# Reading a minibinder interface, swap by swap

The starting design is an 83-residue helical minibinder aimed at a DUF6318 domain-containing protein from an unclassified Aeromicrobium. No binder here has been made or tested; structures and binding effects alike are computed.

Target sequence: MPPQASEDSPEGAAAFVKHYVDVFNYAAATGDVDELSRLSSPDCEGCQKYASKFRAIYSGGDRIAEKLWTLSDSDLLISRHMRVTAVINVNKGHGQTQPYKFNFDLPNEAPFVVEQLTLEETS

Starting design: MTLIERFEALLEEAEKNPEEAEEFAEELDDYFMFLMHVLERRGISSEAIERFKRLYEAYRASGGRSSSREELLELVKELKRAS

Structure prediction before any mutation:
């Protein structure tokens, strides 16, 4: 993990989310969810659903894209409760990419883990 | 068990348990999203993937009605044989 992602600051929280996206893409590309799971709270249902899905896909002999998530740069919003809101361009396959807003709920202080991962609804 | 096989099984389970349709729909959406990648990587034609997408969208719009489900299942069995 990059040293900045461990800093107890808004910049550290943003760096942590950027690192989490890299770890997510590694898990998606390989089926190795160990680091993704380590950076996720056991109680993060949104996180654990992805980890379980990647493990199931790869154990069945399937493969998915090398890069599922592309983080839109620097427009991360951090709230009082260390909620980082990020626009992530999700590679949906078949030539389609779609932006989604994700909320990453982090602890108020470092060290960071994702405590909840939610998709912001549009309606 | 391949992802398309898991998706087929889930569709069949949803038919048996219509009272849980919304819960099945959420899980099916998750599988569908990843199936777009899996089918492409196995070399399934763009036309077939487009048809699968249209049928899944129709299935979801209908709330999982039997006629939409039957059509979707038929294509899923074809995709399973082709992949």
């Amino acid at each position: 993990m990059p040293p900045q992602a461990s800093e107890d600051s808004p910049e550290g929280a943003a760096a942590f989310v950027k690192h989490y996206v890299d770890v997510f893409n590694y898990a998606a590309a390989t089926g190795d969810v160990d680091e993704l799971s380590r950076l996720s709270s056991p109680d993060c249902e949104g996180c654990q659903k992805y980890a379980s899905k990647f493990r199931a896909i790869y154990s069945g002999g399937d493969r998915i894209a090398e890069k599922l998530w592309t983080l839109s740069d620097s427009d991360l919003l951090i709230s009082r409760h260390m909620r980082v809101t990020a626009v992530i361009n999700v590679n949906k396959g078949h030539g389609q990419t779609q932006p989604y807003k994700f909320n990453f709920d982090l602890p108020n202080e470092a060290p960071f883990v994702v405590e909840q991962l939610t998709l912001e609804e549009t309606s | 068990m391949t992802l398309i096989e898991r998706f087929e099984a889930l569709l069949e389970e949803a038919e048996k348990n219509p009272e849980e349709a919304e819960e099945f729909a959420e899980e099916l959406d998750d599988y569908f999203m990843f199936l777009m990648h899996v089918l492409e990587r196995r070399g399934i034609s763009s036309e077939a993937i487009e048809r699968f997408k249209r049928l899944y969208e129709a299935y979801r719009a209908s709330g999982g009605r039997s006629s939409s489900r039957e059509e979707l299942l038929e294509l899923v069995k074809e995709l399973k044989r082709a992949s």

The binder's second helix lies across the site. Its Phe34 rests against a target helix around Phe54 and Ile57, while its His37 reaches a target loop and strand. From the first helix, Leu3 meets the target's Ile57, and the third helix touches the target's His94.

Each step makes two swaps in the binder and compares the result with the baseline, the best design so far.

## Step 1: Positions 41 and 42

Lysine goes in place of Arg41, which touches the target's Arg63 and Ile64, and methionine in place of Arg42, which forms a salt bridge with the target's Asp62. Would you expect a stronger or weaker binder?

Prediction: Neither; it is comparable, and the baseline stays. Lys41 still meets Ile64 and Met42 finds no steady partner, suggesting that the salt bridge is dispensable.

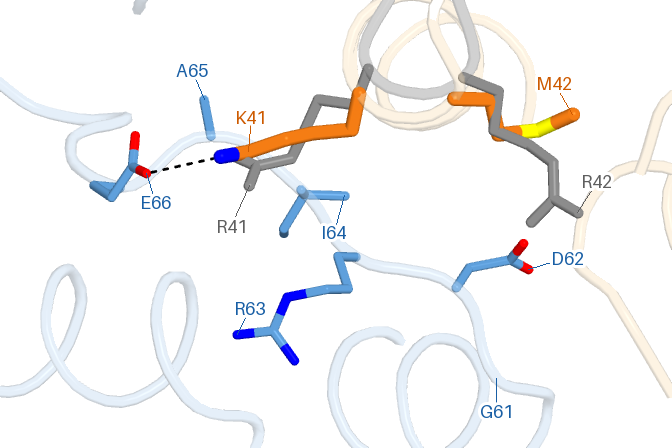
Lysine and methionine in place of Arg41 and Arg42 near the target's Asp62, Arg63 and Ile64, with old side chains gray, new ones orange and target residues blue. Only one of the repeated predictions is pictured each time, with dashes for its possible hydrogen bonds; the text goes by what most predictions agree on, which may be fewer bonds.

## Step 2: Positions 6 and 36

Valine goes in place of Arg6, which grazes the target's Ala56 and Ser59, and glutamine in place of Met36, which grazes its Lys92 and Gly93. How does predicted affinity change?

Prediction: It holds steady. Val6 loses touch and Gln36 just brushes Lys92. Both positions probably lie too near the rim to matter much.

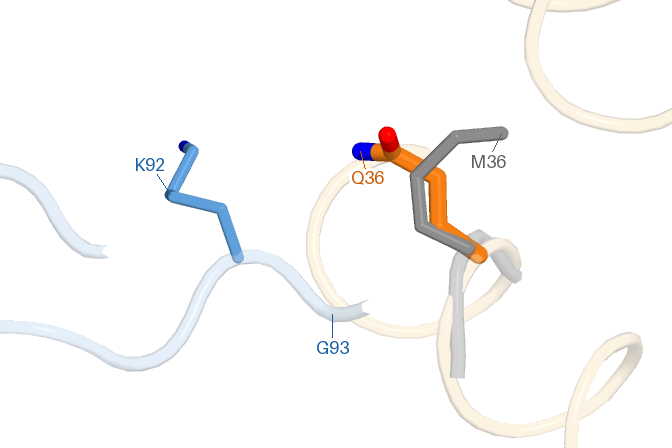
Glutamine in place of Met36, with the target's Lys92 and Gly93.

## Step 3: Positions 31 and 53

Phenylalanine goes in place of Tyr31, which leans on the target's Lys53, and glycine in place of the binder's own Lys53, which skims the target's Gln96. Is modelled binding better, or not?

Prediction: Not better; about the same. Gly53 makes no lasting contact, but Phe31 still leans on the target's lysine, so the tyrosine hydroxyl seems unnecessary.

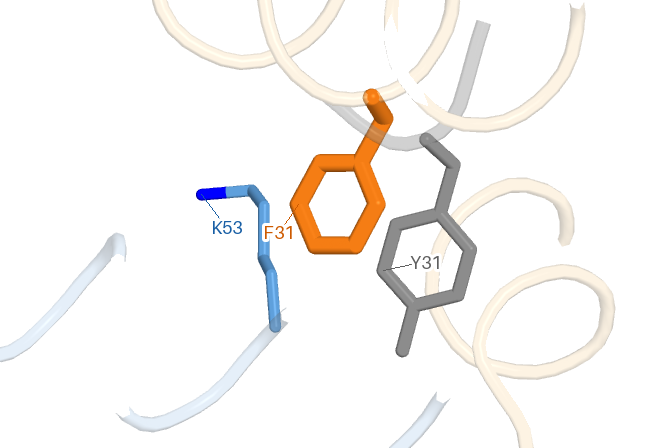
Phenylalanine in place of Tyr31, with the target's Lys53.

## Step 4: Positions 37 and 50

Glutamate goes in place of His37, and leucine in place of Glu50, which touches the target's His94. His37 nestles among the target's Ile64, Ala65, Leu68 and Asn91 to Gly93, hydrogen-bonding to the backbone of Asn91 and Gly93. Does predicted binding go down?

Prediction: Yes, it goes down, so the baseline stays. Glu37 keeps only Ile64, and Leu50 lets go of His94. A charge may be unwelcome in the partly hydrophobic niche at 37, though either swap could be responsible.

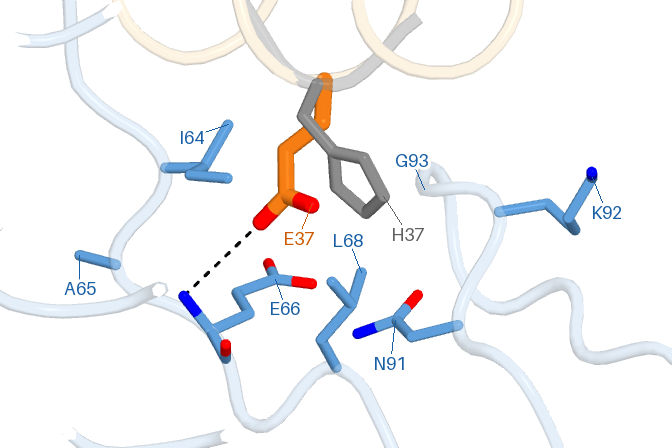
Glutamate in place of His37, with the target's Ile64, Leu68 and Asn91 to Gly93.

## Step 5: Positions 1 and 49

Tryptophan goes in place of Met1, which grazes the target's Gly60, and valine in place of Ile49, which rests on its His94. Would you expect stronger or weaker binding?

Prediction: Weaker. Val49 still reaches His94, Trp1 finds no steady partner, and the binder's Leu3 loses a backbone hydrogen bond with the target's Asp62. That loss may contribute, but it also occurs harmlessly in step 3, so the cause is unclear.

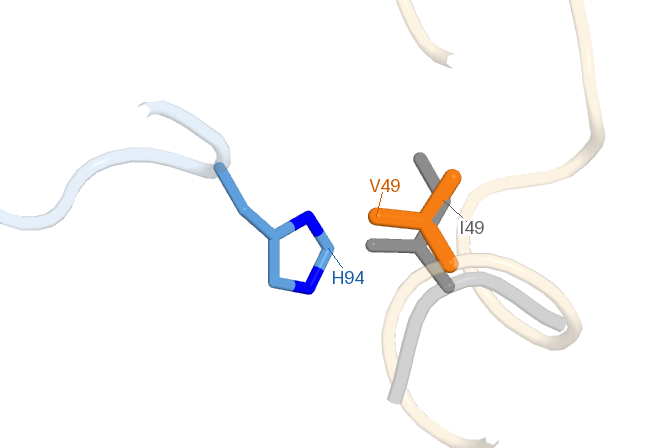
Valine in place of Ile49, with the target's His94.

## Step 6: Positions 37 and 46

Leucine goes in place of His37 in its niche, and aspartate in place of Ser46, which skims the target's His94. What happens to predicted affinity?

Prediction: It holds steady. Asp46 remains marginal. Leu37 gives up the hydrogen bonds but fits against the target's Ile64, Leu68, Asn91 and Lys92, suggesting that filling the niche can be enough.

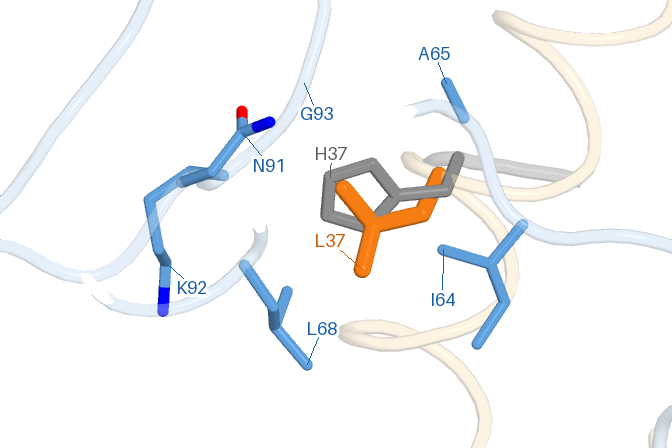
Leucine in place of His37, with the target's Ile64, Leu68, Asn91 and Lys92.

## Step 7: Positions 31 and 42

Arginine goes in place of Tyr31, neighbor of the target's Lys53, and serine in place of Arg42, partner of its Asp62. Is computed binding better?

Prediction: No, it is essentially unchanged. Neither newcomer holds on to the target, so both original contacts apparently contribute little.

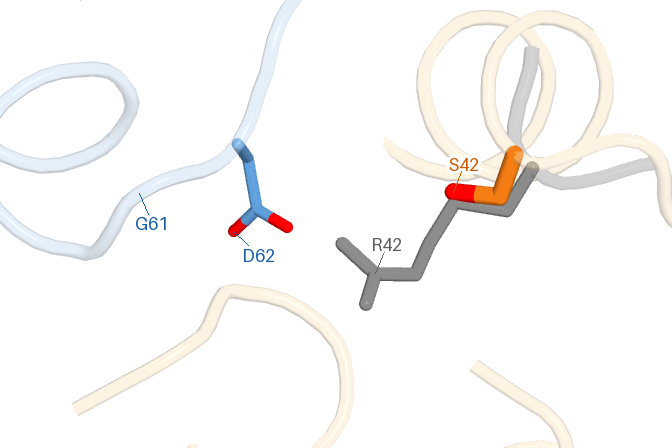
Serine in place of Arg42, with the target's Gly61 and Asp62.

## Step 8: Positions 31 and 37

Glutamine goes in place of Tyr31, beside the target's Lys53, and tyrosine in place of His37, between the target's loop and strand. Does predicted binding drop?

Prediction: Yes, sharply. Gln31 only brushes Lys53, while Tyr37 keeps Ile64 and Leu68 but loses the strand. Since position 31 tolerates arginine, the likelier cause is a ring too large for the niche.

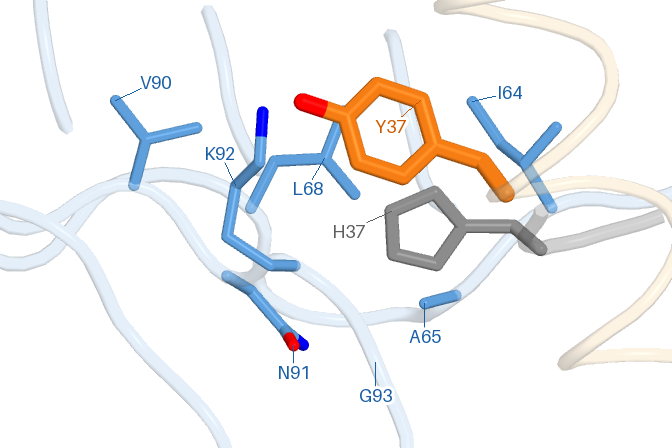
Tyrosine in place of His37, with the target's Ile64, Leu68 and Val90 to Gly93.

## Step 9: Positions 34 and 49

Aspartate goes in place of Phe34, which sits against the target's Tyr50, Lys53, Phe54, Ile57 and Ile64, and phenylalanine in place of Ile49, against its His94. Do you expect a stronger or weaker binder?

Prediction: Weaker. Phe49 keeps His94. Asp34 gains a salt bridge with Lys53 but leaves Tyr50, Phe54 and Ile64, probably a poor trade for covering a hydrophobic patch.

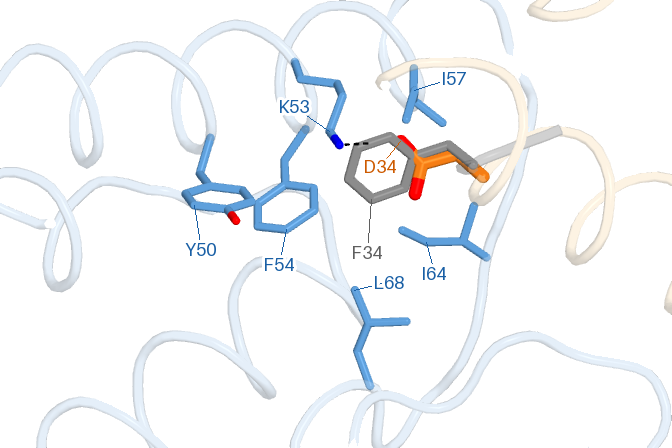
Aspartate in place of Phe34, with the target's Tyr50, Lys53, Phe54 and Ile57.

## Step 10: Positions 31 and 33

Tryptophan goes in place of Tyr31, which touches the target's Lys53, and glutamate in place of Met33, which grazes its Lys92. How does predicted affinity respond?

Prediction: It rises, and this design becomes the baseline. Trp31 spans the target's Lys53 and Ile57, and Glu33 forms a salt bridge with Lys92. Broader hydrophobic cover and matched charge may both help; their shares cannot be separated.

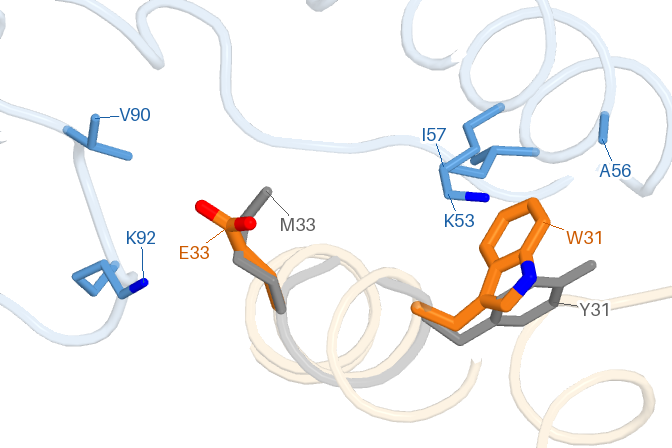
Tryptophan and glutamate in place of Tyr31 and Met33, with the target's Lys53, Ile57 and Lys92.

## Step 11: Positions 30 and 49

Glutamate goes in place of Asp30, which pairs with the target's Lys49 and touches its Lys53, and leucine in place of Ile49, on the target's His94. Is modelled binding better, or not?

Prediction: Better, yes, and both swaps join the baseline. Glu30 forms salt bridges with both lysines, plausibly thanks to its extra length. Leu49 keeps His94 and may also contribute.

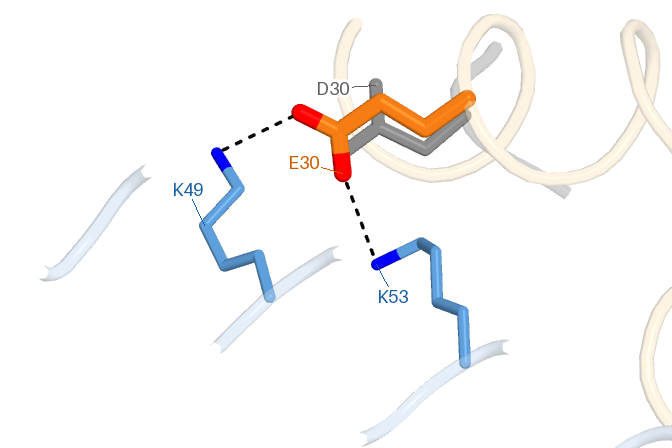
Glutamate in place of Asp30, with the target's Lys49 and Lys53.

## Step 12: Positions 33 and 50

Methionine goes in place of Glu33, which now only grazes the target's Val90 and Lys92, and aspartate in place of Glu50, which hydrogen-bonds to its His94. Does predicted binding go down?

Prediction: Yes, it does, and the baseline stays. Met33 settles against Val90 and Lys92, and Asp50 keeps the hydrogen bond. These contacts do not explain the decline, though losing a negative charge near Lys92 might.

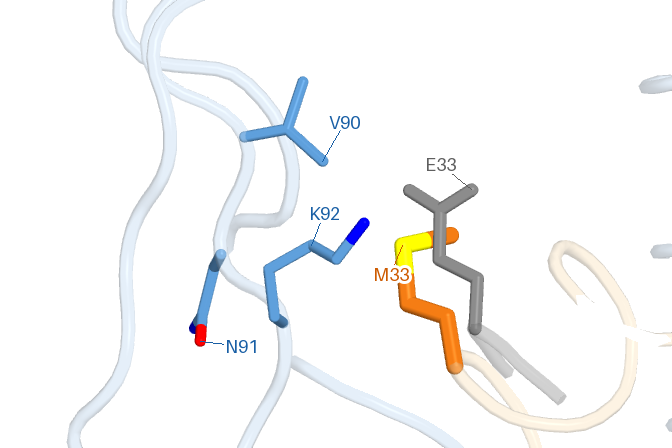
Methionine in place of Glu33, with the target's Val90 and Lys92.

## Step 13: Positions 30 and 31

Tyrosine goes in place of Glu30, partner of the target's Lys49 and Lys53, and phenylalanine in place of Trp31, which covers its Lys53 and Ile57. Would you expect stronger or weaker binding?

Prediction: Much weaker, with no reliable bound arrangement to inspect. Removing the acid while shrinking the ring may leave this end poorly anchored.

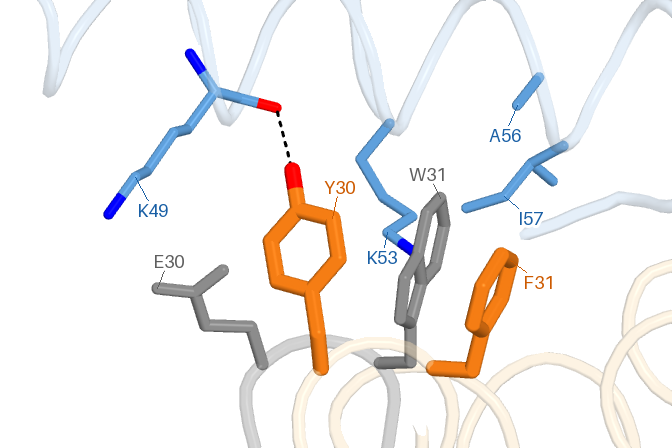
Tyrosine and phenylalanine in place of Glu30 and Trp31, with the target's Lys49, Lys53 and Ile57.

## Step 14: Positions 34 and 38

Glutamate goes in place of Phe34, whose patch now includes the target's Leu68, and tryptophan in place of Val38, which touches its Asp62. What becomes of predicted affinity?

Prediction: It falls steeply, and the binder's placement becomes uncertain. A charge probably suits the hydrophobic patch badly, and tryptophan may crowd the loop.

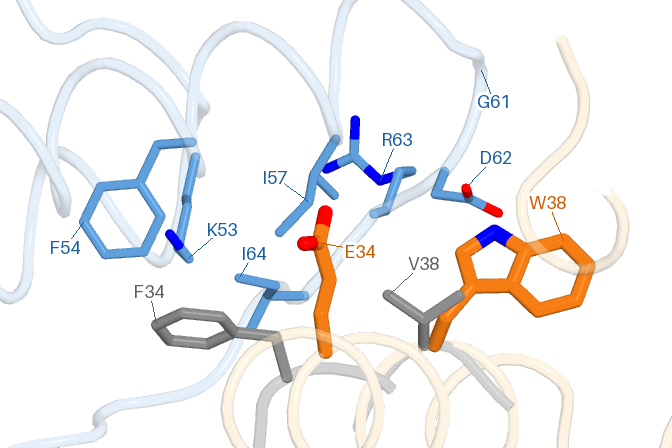
Glutamate and tryptophan in place of Phe34 and Val38, overlaid on the baseline's pose, with the target's Phe54, Ile57 and Asp62.

## Step 15: Positions 34 and 46

Asparagine goes in place of Phe34 on the hydrophobic patch, and alanine in place of Ser46, which skims the target's His94. Is computed binding better?

Prediction: No, it is far worse, again without a trustworthy placement. Position 46 tolerates a swap in step 6, so suspicion falls on losing the ring at 34, even to an uncharged residue.

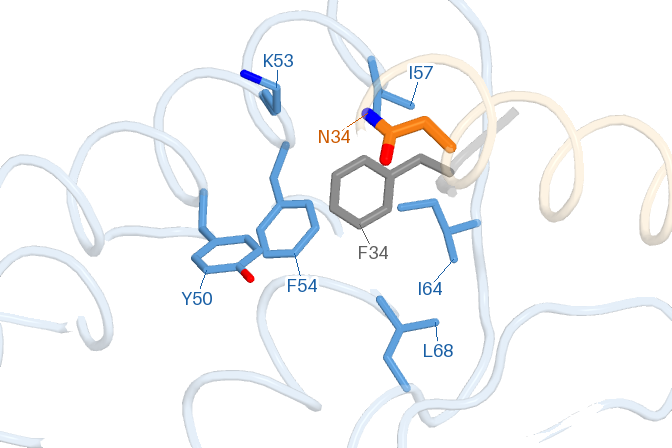
Asparagine in place of Phe34, overlaid on the baseline's pose, with the target's Tyr50, Phe54 and Ile57.

## Step 16: Positions 31 and 53

Asparagine goes in place of Trp31, against the target's Lys53 and Ile57, and tyrosine in place of the binder's Lys53, which skims the target's Gln96. Does predicted binding decline?

Prediction: Yes, greatly. Tyr53 finds no steady partner. Asn31 hydrogen-bonds to the target's Lys53 but leaves Ile57, and the binder's Glu30 loses its salt bridge to that lysine. Tryptophan may help hold the lysine in position, though the tyrosine's role remains open.

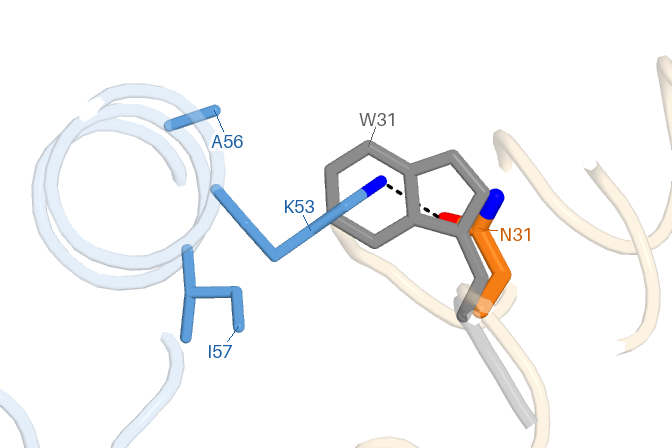
Asparagine in place of Trp31, with the target's Lys53, Ala56 and Ile57.

## What this target wants

The best design comes from step 11 and carries Glu30, Trp31, Glu33 and Leu49. It is predicted to bind far better than the start, with a confidently modelled interface.

Final design: MTLIERFEALLEEAEKNPEEAEEFAEELDEWFEFLMHVLERRGISSEALERFKRLYEAYRASGGRSSSREELLELVKELKRAS

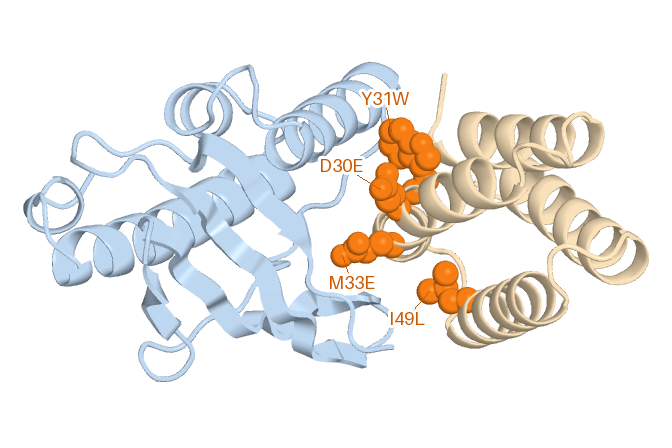
The final complex, with the target pale blue, the binder pale orange and side chains that differ from the start as orange spheres.

The predictions favor an interface carried by the binder's second helix. They keep phenylalanine at 34, over the target's Tyr50, Phe54, Ile57 and Ile64, and histidine or leucine in the niche at 37. They favor glutamate at 30 between the target's Lys49 and Lys53, tryptophan at 31 reaching its Ile57, and, less certainly, glutamate at 33 near its Lys92. Leucine at 49 and glutamate at 50 accompany the best result at the target's His94, while the salt bridge from 42 appears optional.

They argue against acidic or small polar residues at 34, glutamate or tyrosine at 37, and giving up the Glu30 and Trp31 pairing. Because the swaps come in pairs, each preference remains an inference.